The binder covers a surface formed by the C-terminal helix of a zinc-binding protein from Shewanella, the end of a neighbouring helix and nearby loops, including one near the N-terminus. It is a 70-residue helical minibinder, and its first two helices face this surface. All structures and effects described here come from computation rather than experiment.

Target sequence: MNQIINNGDLPLVYSCSGSSNVAQLANSLAIELNALGIAEMSCISGVGGNVRPLVKLAKSGRPIIAIDGCPLSCSASCLNQHNIKATHHFELTNTMNLQKRQYNQCSQTDLQSALAMIISKISD

Starting binder sequence: GEESEEERRARRRREFLRRLARPLFRLTARIEAGGDFALAAELYRDLVRILASMPEAQEEARRRLARVEQ

Predicted structure:
């Protein structure tokens, strides 16, 4: 497939960062949504750090998918700092009933199940 | 002619859903091959629903749904 991502119409996706299994899963999900051409991944650190072009993108009116690994919800918090409510917010310990573990990785099955659930919710 | 804001929003939604079909087909096939037929069936039903305007693709989704439900 040679489809080029068309960034004008896609939802934006943001993930939290960190070393826990659920944080790594959140990042992997955002990467996969971008690679599939379903969303455009942007930089949550830029939003949290008030980098003007990245904040401007987050305020563009495009739908926003925020994926957080745990209840601290760092991605949603960064967006909320700029009065942005994500169109869809997924918190993986609650949504996937996953146990947070430091320095582990989630299984490929966990990745596929989470990805399927996210795609189903945004296609509704 | 000129397109209203509502018409433009609907067109972009249809375009987005068309883009979603191929990745969703591939993901669902991986889930089916991994043996989670219940989840694969749910996703094939999503495909049948979103592909209403593309009959050939919709029929493929129905065929795969039937395969998974047997």
């Amino acid at each position: 497939m040679n489809q080029i991502i068309n960034n004008g119409d896609l939802p934006l996706v943001y993930s939290c960062s960190g070393s826990s299994n659920v944080a790594q899963l959140a990042n992997s999900l955002a990467i996969e949504l971008n690679a599939l051409g379903i969303a455009e991944m942007s930089c949550i650190s830029g939003v949290g750090g008030n980098v003007r072009p990245l904040v401007k993108l987050a305020k563009s009116g495009r739908p926003i998918i925020a994926i957080d690994g745990c209840p601290l919800s760092c991605s949603a918090s960064c967006l909320n700092q700029h009065n942005i409510k994500a169109t869809h917010h997924f918190e993986l310990t609650n949504t996937m009933n996953l146990q947070k573990r430091q320095y582990n990785q989630c299984s490929q099955t966990d990745l596929q199940s989470a990805l399927a659930m996210i795609i189903s919710k945004i296609s509704d | 002619g000129e397109e209203s804001e509502e018409e433009r929003r609907a067109r972009r939604r249809r375009e987005f859903l068309r883009r979603l079909a191929r990745p969703l087909f591939r993901l669902t096939a991986r889930i089916e091959a991994g043996g989670d037929f219940a989840l694969a069936a749910e996703l094939y039903r999503d495909l049948v629903r979103i592909l209403a305007s593309m009959p050939e693709a919709q029929e493929e989704a129905r065929r795969r749904l039937a395969r998974v439900e047997q």

Each mutant is made from, and compared with, the parent sequence, meaning the best design up to that point.

## Mutant 1: position 23

Swapped into the parent sequence, tyrosine in place of Pro23 is predicted to impair binding. Pro23, in the binder's first helix, rests against target Leu36 and Ile38. The mutant cannot be placed reliably on the target, which suggests that a spot suited to a compact ring lacks room for a large aromatic one. Proline stays.

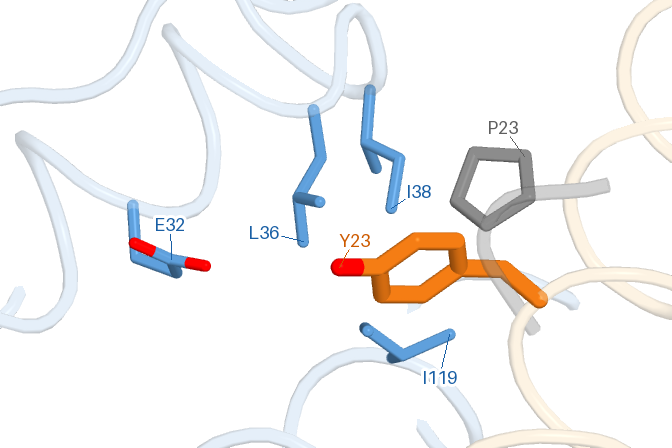
Tyrosine in place of Pro23 near target Leu36 and Ile38, with the old side chain gray, the new one orange and target residues blue. The close-ups each come from a single predicted structure, whose polar contacts are dashed; the description keeps to bonds found in a majority of the models.

## Mutant 2: position 16

Given leucine in place of Phe16, predicted binding drops. The phenylalanine ring, on the first helix, lies against target Pro11, Ile38 and Ile122, whereas the mutant finds no dependable binding position. Leucine is also hydrophobic, but probably lacks the reach and flat face to cover this patch. The edit is dropped.

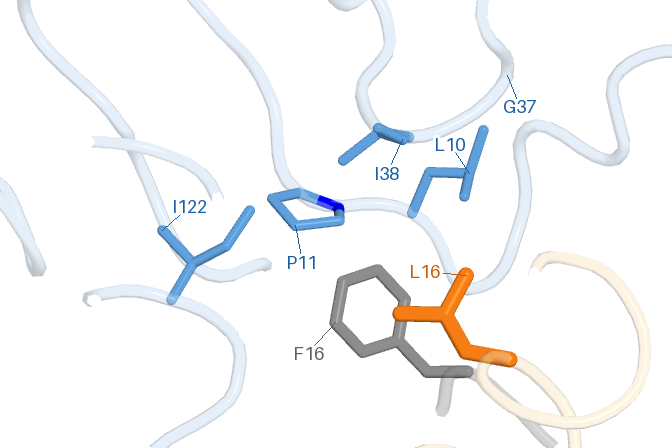
Leucine in place of Phe16, overlaid on the parent's pose, with target Pro11, Ile38 and Ile122.

## Mutant 3: position 31

With valine in place of Ile31, the mutant is predicted to rank above the parent sequence. Late in the first helix, isoleucine grazes target Gln112, and valine instead grazes Ser113. The binder shifts, bringing its Leu24 against target Ala116 and its Arg30 against Gln112. The gain may owe more to this reseating than to valine's own contact. Val31 is carried forward.

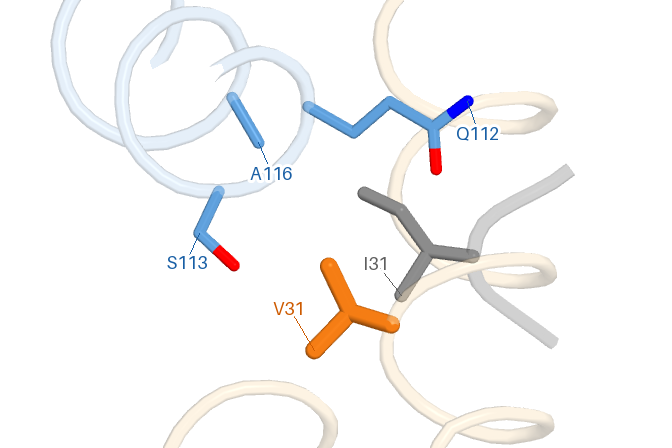
Valine in place of Ile31, with target Gln112, Ser113 and Ala116.

## Mutant 4: position 43

Next comes glutamine in place of Leu43. It is predicted to hurt binding severely. Leu43 extends from the binder's second helix onto target Ala116, and the mutant has no well-defined placement. An alanine methyl group offers an amide no hydrogen-bond partner, so a nonpolar side chain probably suits it better. Leucine stays.

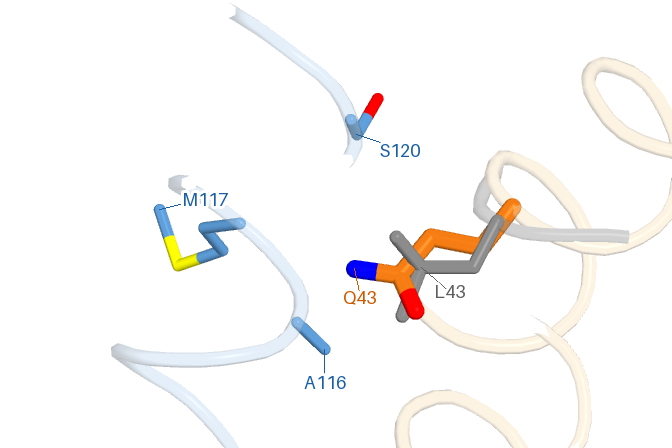
Glutamine in place of Leu43, overlaid on the parent's pose, with target Ala116, Met117 and Ser120.

## Mutant 5: position 16

Tyrosine in place of Phe16 is expected to make the binder tighter than the parent sequence. In the parent, phenylalanine touches target Leu10, Pro11 and Ile38. Tyrosine gives up Leu10, keeps the others and hydrogen-bonds to the Ile38 backbone, plausibly anchoring the ring through its hydroxyl. Binder Arg19 also gains a hydrogen bond to the target Gly37 backbone, although binder Asp46 now lies near the similarly charged target Asp124. Tyr16 is carried forward.

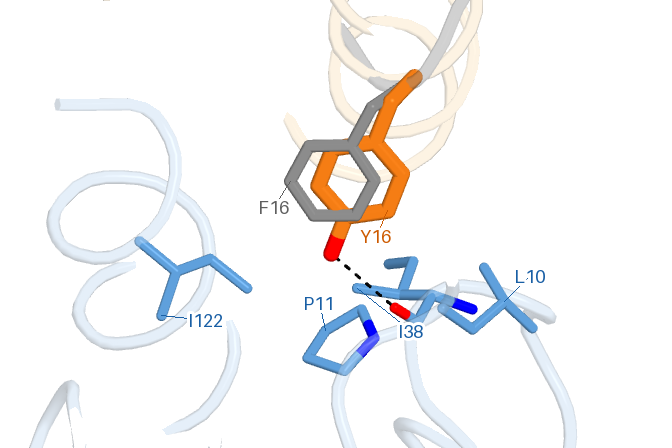
Tyrosine in place of Phe16, with target Leu10, Pro11 and Ile38.

## Mutant 6: position 20

Introduced into the parent sequence, tryptophan in place of Leu20 greatly impairs predicted binding. Leu20 sits centrally on the first helix, nestled among target Ile38, Ile119, Ile122 and Ser123. No reliable complex emerges for the mutant, most likely because the indole is too bulky for this hydrophobic hollow. The edit is not kept.

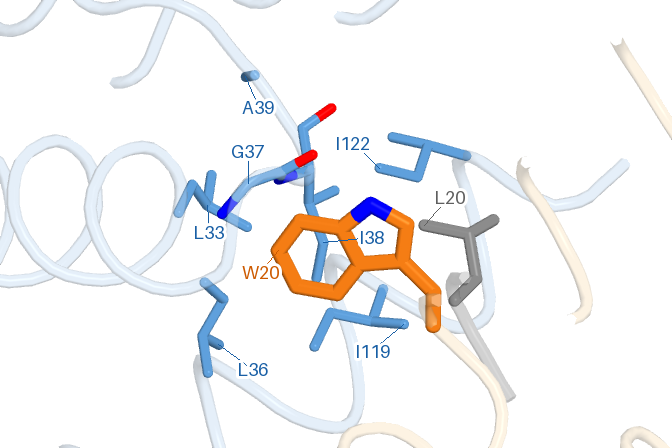
Tryptophan in place of Leu20, overlaid on the parent's pose, with target Ile38, Ile119 and Ile122.

## Mutant 7: position 43

Given lysine in place of Leu43, computed binding falls. Lysine still meets target Ala116, but binder Leu39 loses contact with target Met117, and relief of the Asp46 repulsion with target Asp124 evidently does not compensate. Lysine's hydrocarbon stem may partly imitate leucine, which would explain a milder loss than with glutamine. Leucine remains.

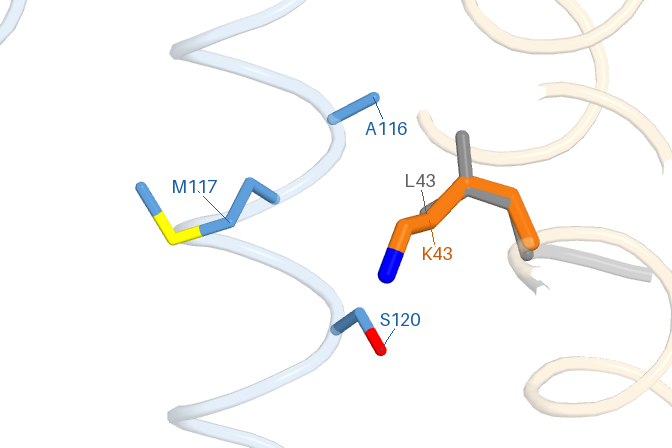
Lysine in place of Leu43, with target Ala116, Met117 and Ser120.

## Mutant 8: position 16

With leucine in place of Tyr16, the mutant is predicted to rank far below the parent sequence. Tyrosine covers target Pro11 and Ile38 and hydrogen-bonds to the Ile38 backbone, while the leucine mutant again has no trustworthy placement. Leucine supplies neither ring nor hydroxyl, and the series at this position suggests that both matter. Tyrosine stays.

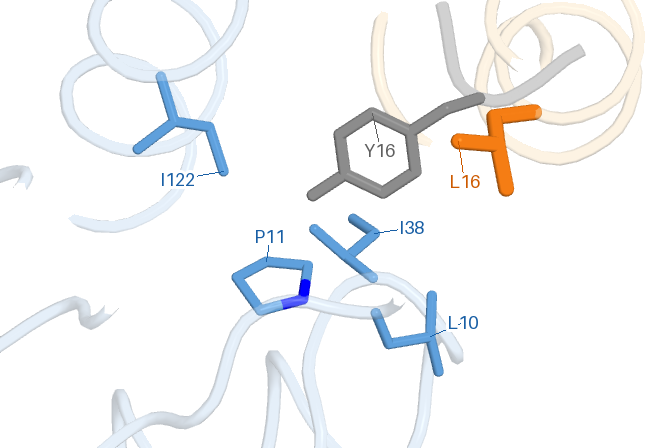
Leucine in place of Tyr16, overlaid on the parent's pose, with target Pro11 and Ile38.

## Mutant 9: position 17

Consider phenylalanine in place of Leu17. It is expected to hurt binding greatly. Leu17, on the first helix, leans on Ser123 at the end of the target's last helix, and the mutant cannot be docked with any certainty. A rigid ring may fit poorly here, though so modest a contact does not fully explain the loss. Leucine is retained.

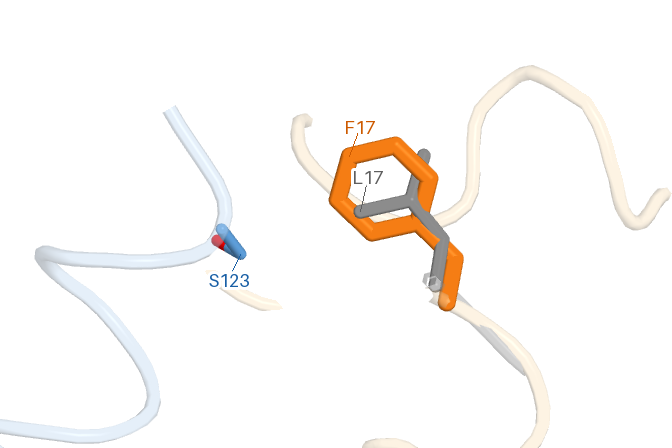
Phenylalanine in place of Leu17, overlaid on the parent's pose, with target Ser123.

## Mutant 10: position 20

Glutamine in place of Leu20 is predicted to make the binder much looser. Leucine fills the hollow lined by target Ile38, Ile119, Ile122 and Ser123, and the mutant settles into no clear arrangement. Glutamine is similar in size, but burying its amide among isoleucines is probably costly. Taken with the tryptophan result, this suggests that both size and hydrophobicity count. Leucine stays.

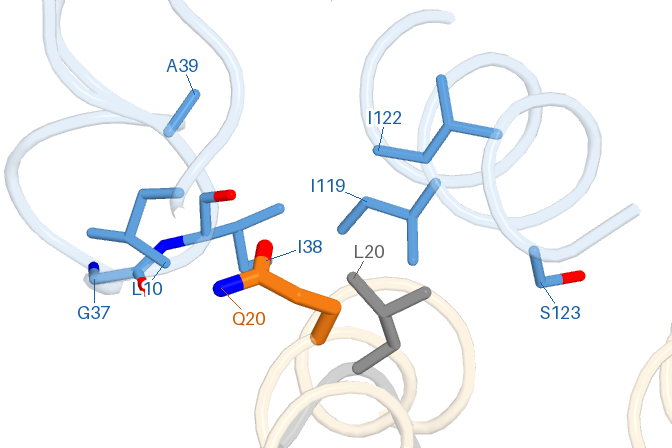
Glutamine in place of Leu20, overlaid on the parent's pose, with target Ile38, Ile119, Ile122 and Ser123.

## Mutant 11: position 27

Swapped into the parent sequence, valine in place of Leu27 weakens modelled binding. Both side chains reach from the first helix to target Gln112, Leu115 and Ala116. Binder Arg19 and Val31 even gain contacts, with target Leu10 and Gln112 respectively, and the Asp46 repulsion disappears. The contacts therefore do not explain the loss; valine may fill the space less well or favor the helix less. The edit is dropped.

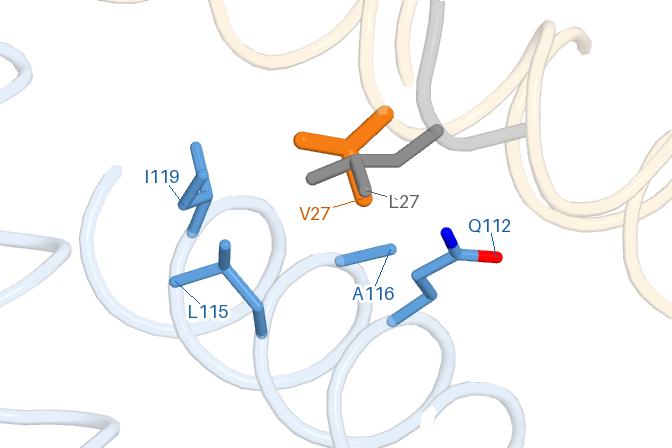
Valine in place of Leu27, with target Gln112, Leu115 and Ala116.

## Mutant 12: position 19

Given glutamine in place of Arg19, predicted binding drops sharply. Arg19, on the first helix, hydrogen-bonds to the backbone of target Gly37, whereas the mutant's placement is uncertain. Glutamine can donate hydrogen bonds too, but it is shorter and uncharged and may not hold this loop. Arginine remains.

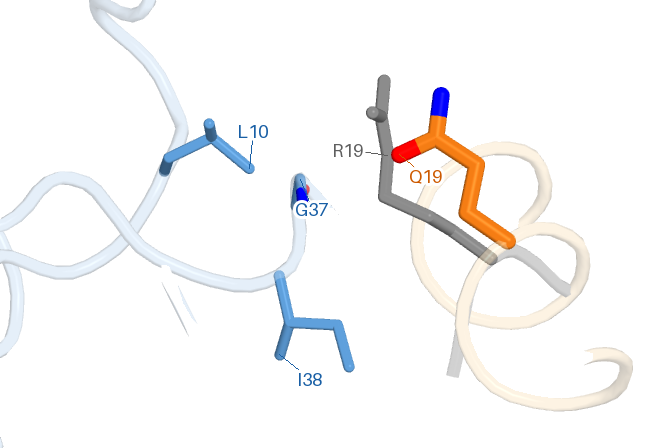
Glutamine in place of Arg19, with target Leu10, Gly37 and Ile38.

## Mutant 13: position 48

With isoleucine in place of Val48, the mutant is expected to outrank the parent sequence. Neither residue at this second-helix position makes lasting contact with the target. Elsewhere, binder Arg12 comes to rest on target Asn7, and Asp46 is no longer close to target Asp124. The effect appears indirect, perhaps through packing within the binder. Ile48 is carried forward.

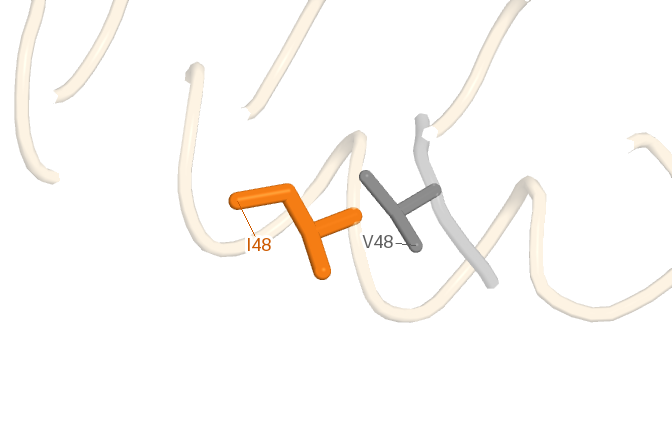
Isoleucine in place of Val48, with no target residue close enough to draw.

## Mutant 14: position 13

The next edit is phenylalanine in place of Arg13. It is predicted to hurt binding severely. Arg13, on the first helix, hydrogen-bonds to the backbone of target Ser123, and the mutant yields no convincing complex. The end of a helix exposes carbonyl oxygens that suit a positively charged donor, a role phenylalanine cannot play. Arginine stays.

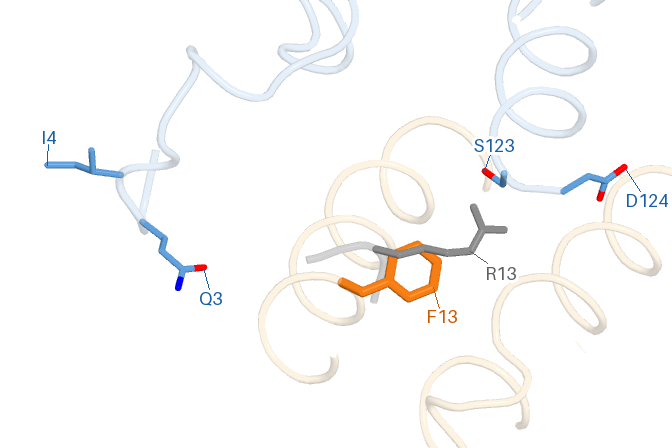
Phenylalanine in place of Arg13, with target Ser123 and Asp124.

## Mutant 15: positions 33, 51 and 62

Glutamate in place of Ala33, alanine in place of Leu51 and lysine in place of Arg62 are together predicted to make the binder tighter. These positions lie in the first, second and third helices, and none touches the target consistently before or after. Binder Arg49 gains a hydrogen bond to target Ser123, while Arg12 loses contact with target Gly8. The new bond may help, but no single edit can be credited. All three are carried forward.

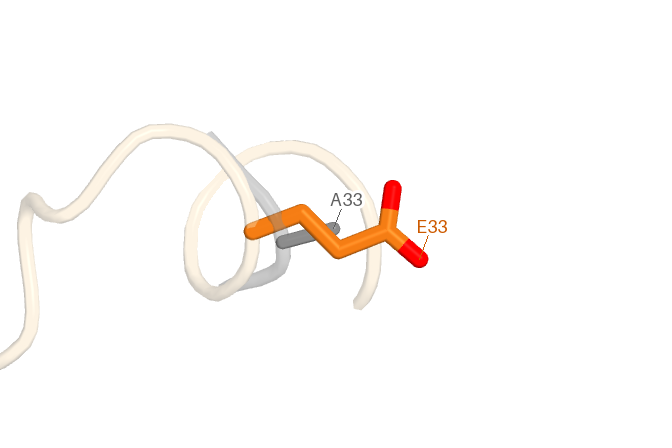
Glutamate in place of Ala33, with no target residue close enough to draw.

## Mutant 16: position 46

Introduced into the parent sequence, glycine in place of Asp46 leaves predicted binding about the same. Aspartate, on the second helix, touches and hydrogen-bonds to target Ser120, which glycine only brushes. Binder Tyr16 also loses contact with target Ile4, and Arg49 loses its bond to Ser123. These interactions seem dispensable, perhaps because water competes for exposed hydrogen bonds. The parent sequence is kept.

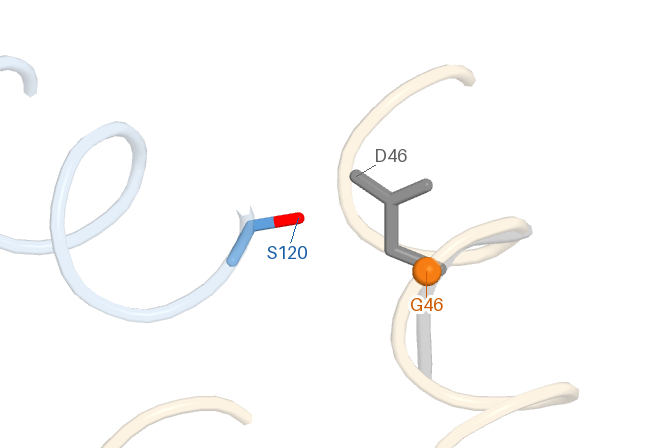
Glycine in place of Asp46, with target Ser120.

## Mutant 17: positions 30, 31 and 60

Given glutamate in place of Arg30, isoleucine in place of Val31 and serine in place of Glu60, computed binding stays roughly level. Glu30 hydrogen-bonds to target Gln112, which arginine simply lay against. Ile31 skims target Gln112, Ser113 and Ala116, where valine sat against Ser113. Position 60, in the third helix, has no persistent target contact either way. Binder Leu20 gains contact with target Ile122, and Tyr16 loses target Ile4. Opposing effects may cancel, so valine's earlier advantage is neither confirmed nor overturned. None of these edits is kept.

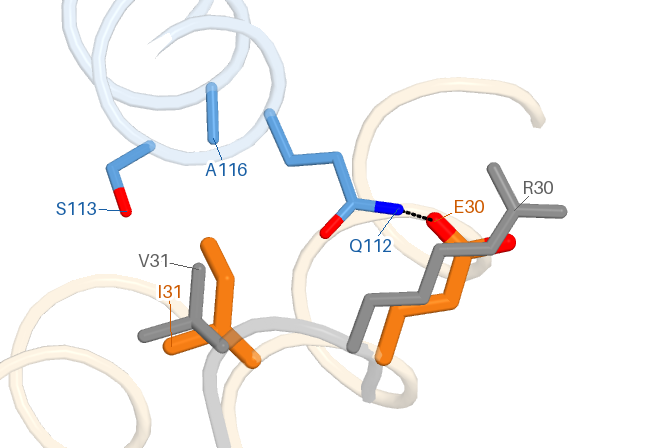
Isoleucine in place of Val31 and glutamate in place of Arg30, with target Gln112, Ser113 and Ala116.

## The resulting design

The best design overall is mutant 15, which carries Tyr16, Val31, Glu33, Ile48, Ala51 and Lys62. It is predicted to bind far better than the starting design, and its interface is modelled with confidence.

Final binder sequence: GEESEEERRARRRREYLRRLARPLFRLTARVEEGGDFALAAELYRDLIRIAASMPEAQEEAKRRLARVEQ

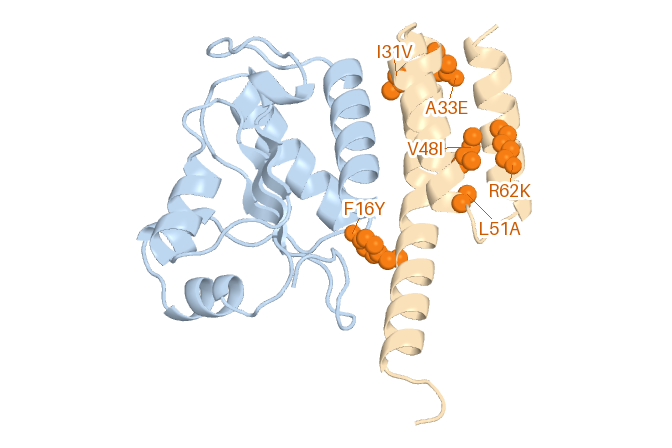
The final complex, with the target pale blue, the binder pale orange and side chains that differ from the start as orange spheres.

## What this target wants

The predictions favor a closely fitted hydrophobic core. Binder Leu20 sits against target Ile38 and Ile119, compact Pro23 against Leu36, and Leu24, Leu27 and Leu43 around Ala116, with Leu17 beside Ser123. Position 16 does best with tyrosine, which covers target Pro11 and Ile38 and bonds to the Ile38 backbone. At the rim, the predictions favor long, positively charged donors, with Arg13 and Arg19 reaching the backbones of target Ser123 and Gly37.

Binder Arg49 forms a salt bridge with target Asp124 in the final model, but is not tested directly. Position 46 appears tolerant, and valine at 31 is favored only tentatively. Positions outside the interface, such as 48, can also improve predicted binding.

The predictions argue against large aromatics at 17, 20 and 23, polar or charged side chains at 43, glutamine at 20, leucine at 16, valine at 27, and giving up the arginine at 13 or 19.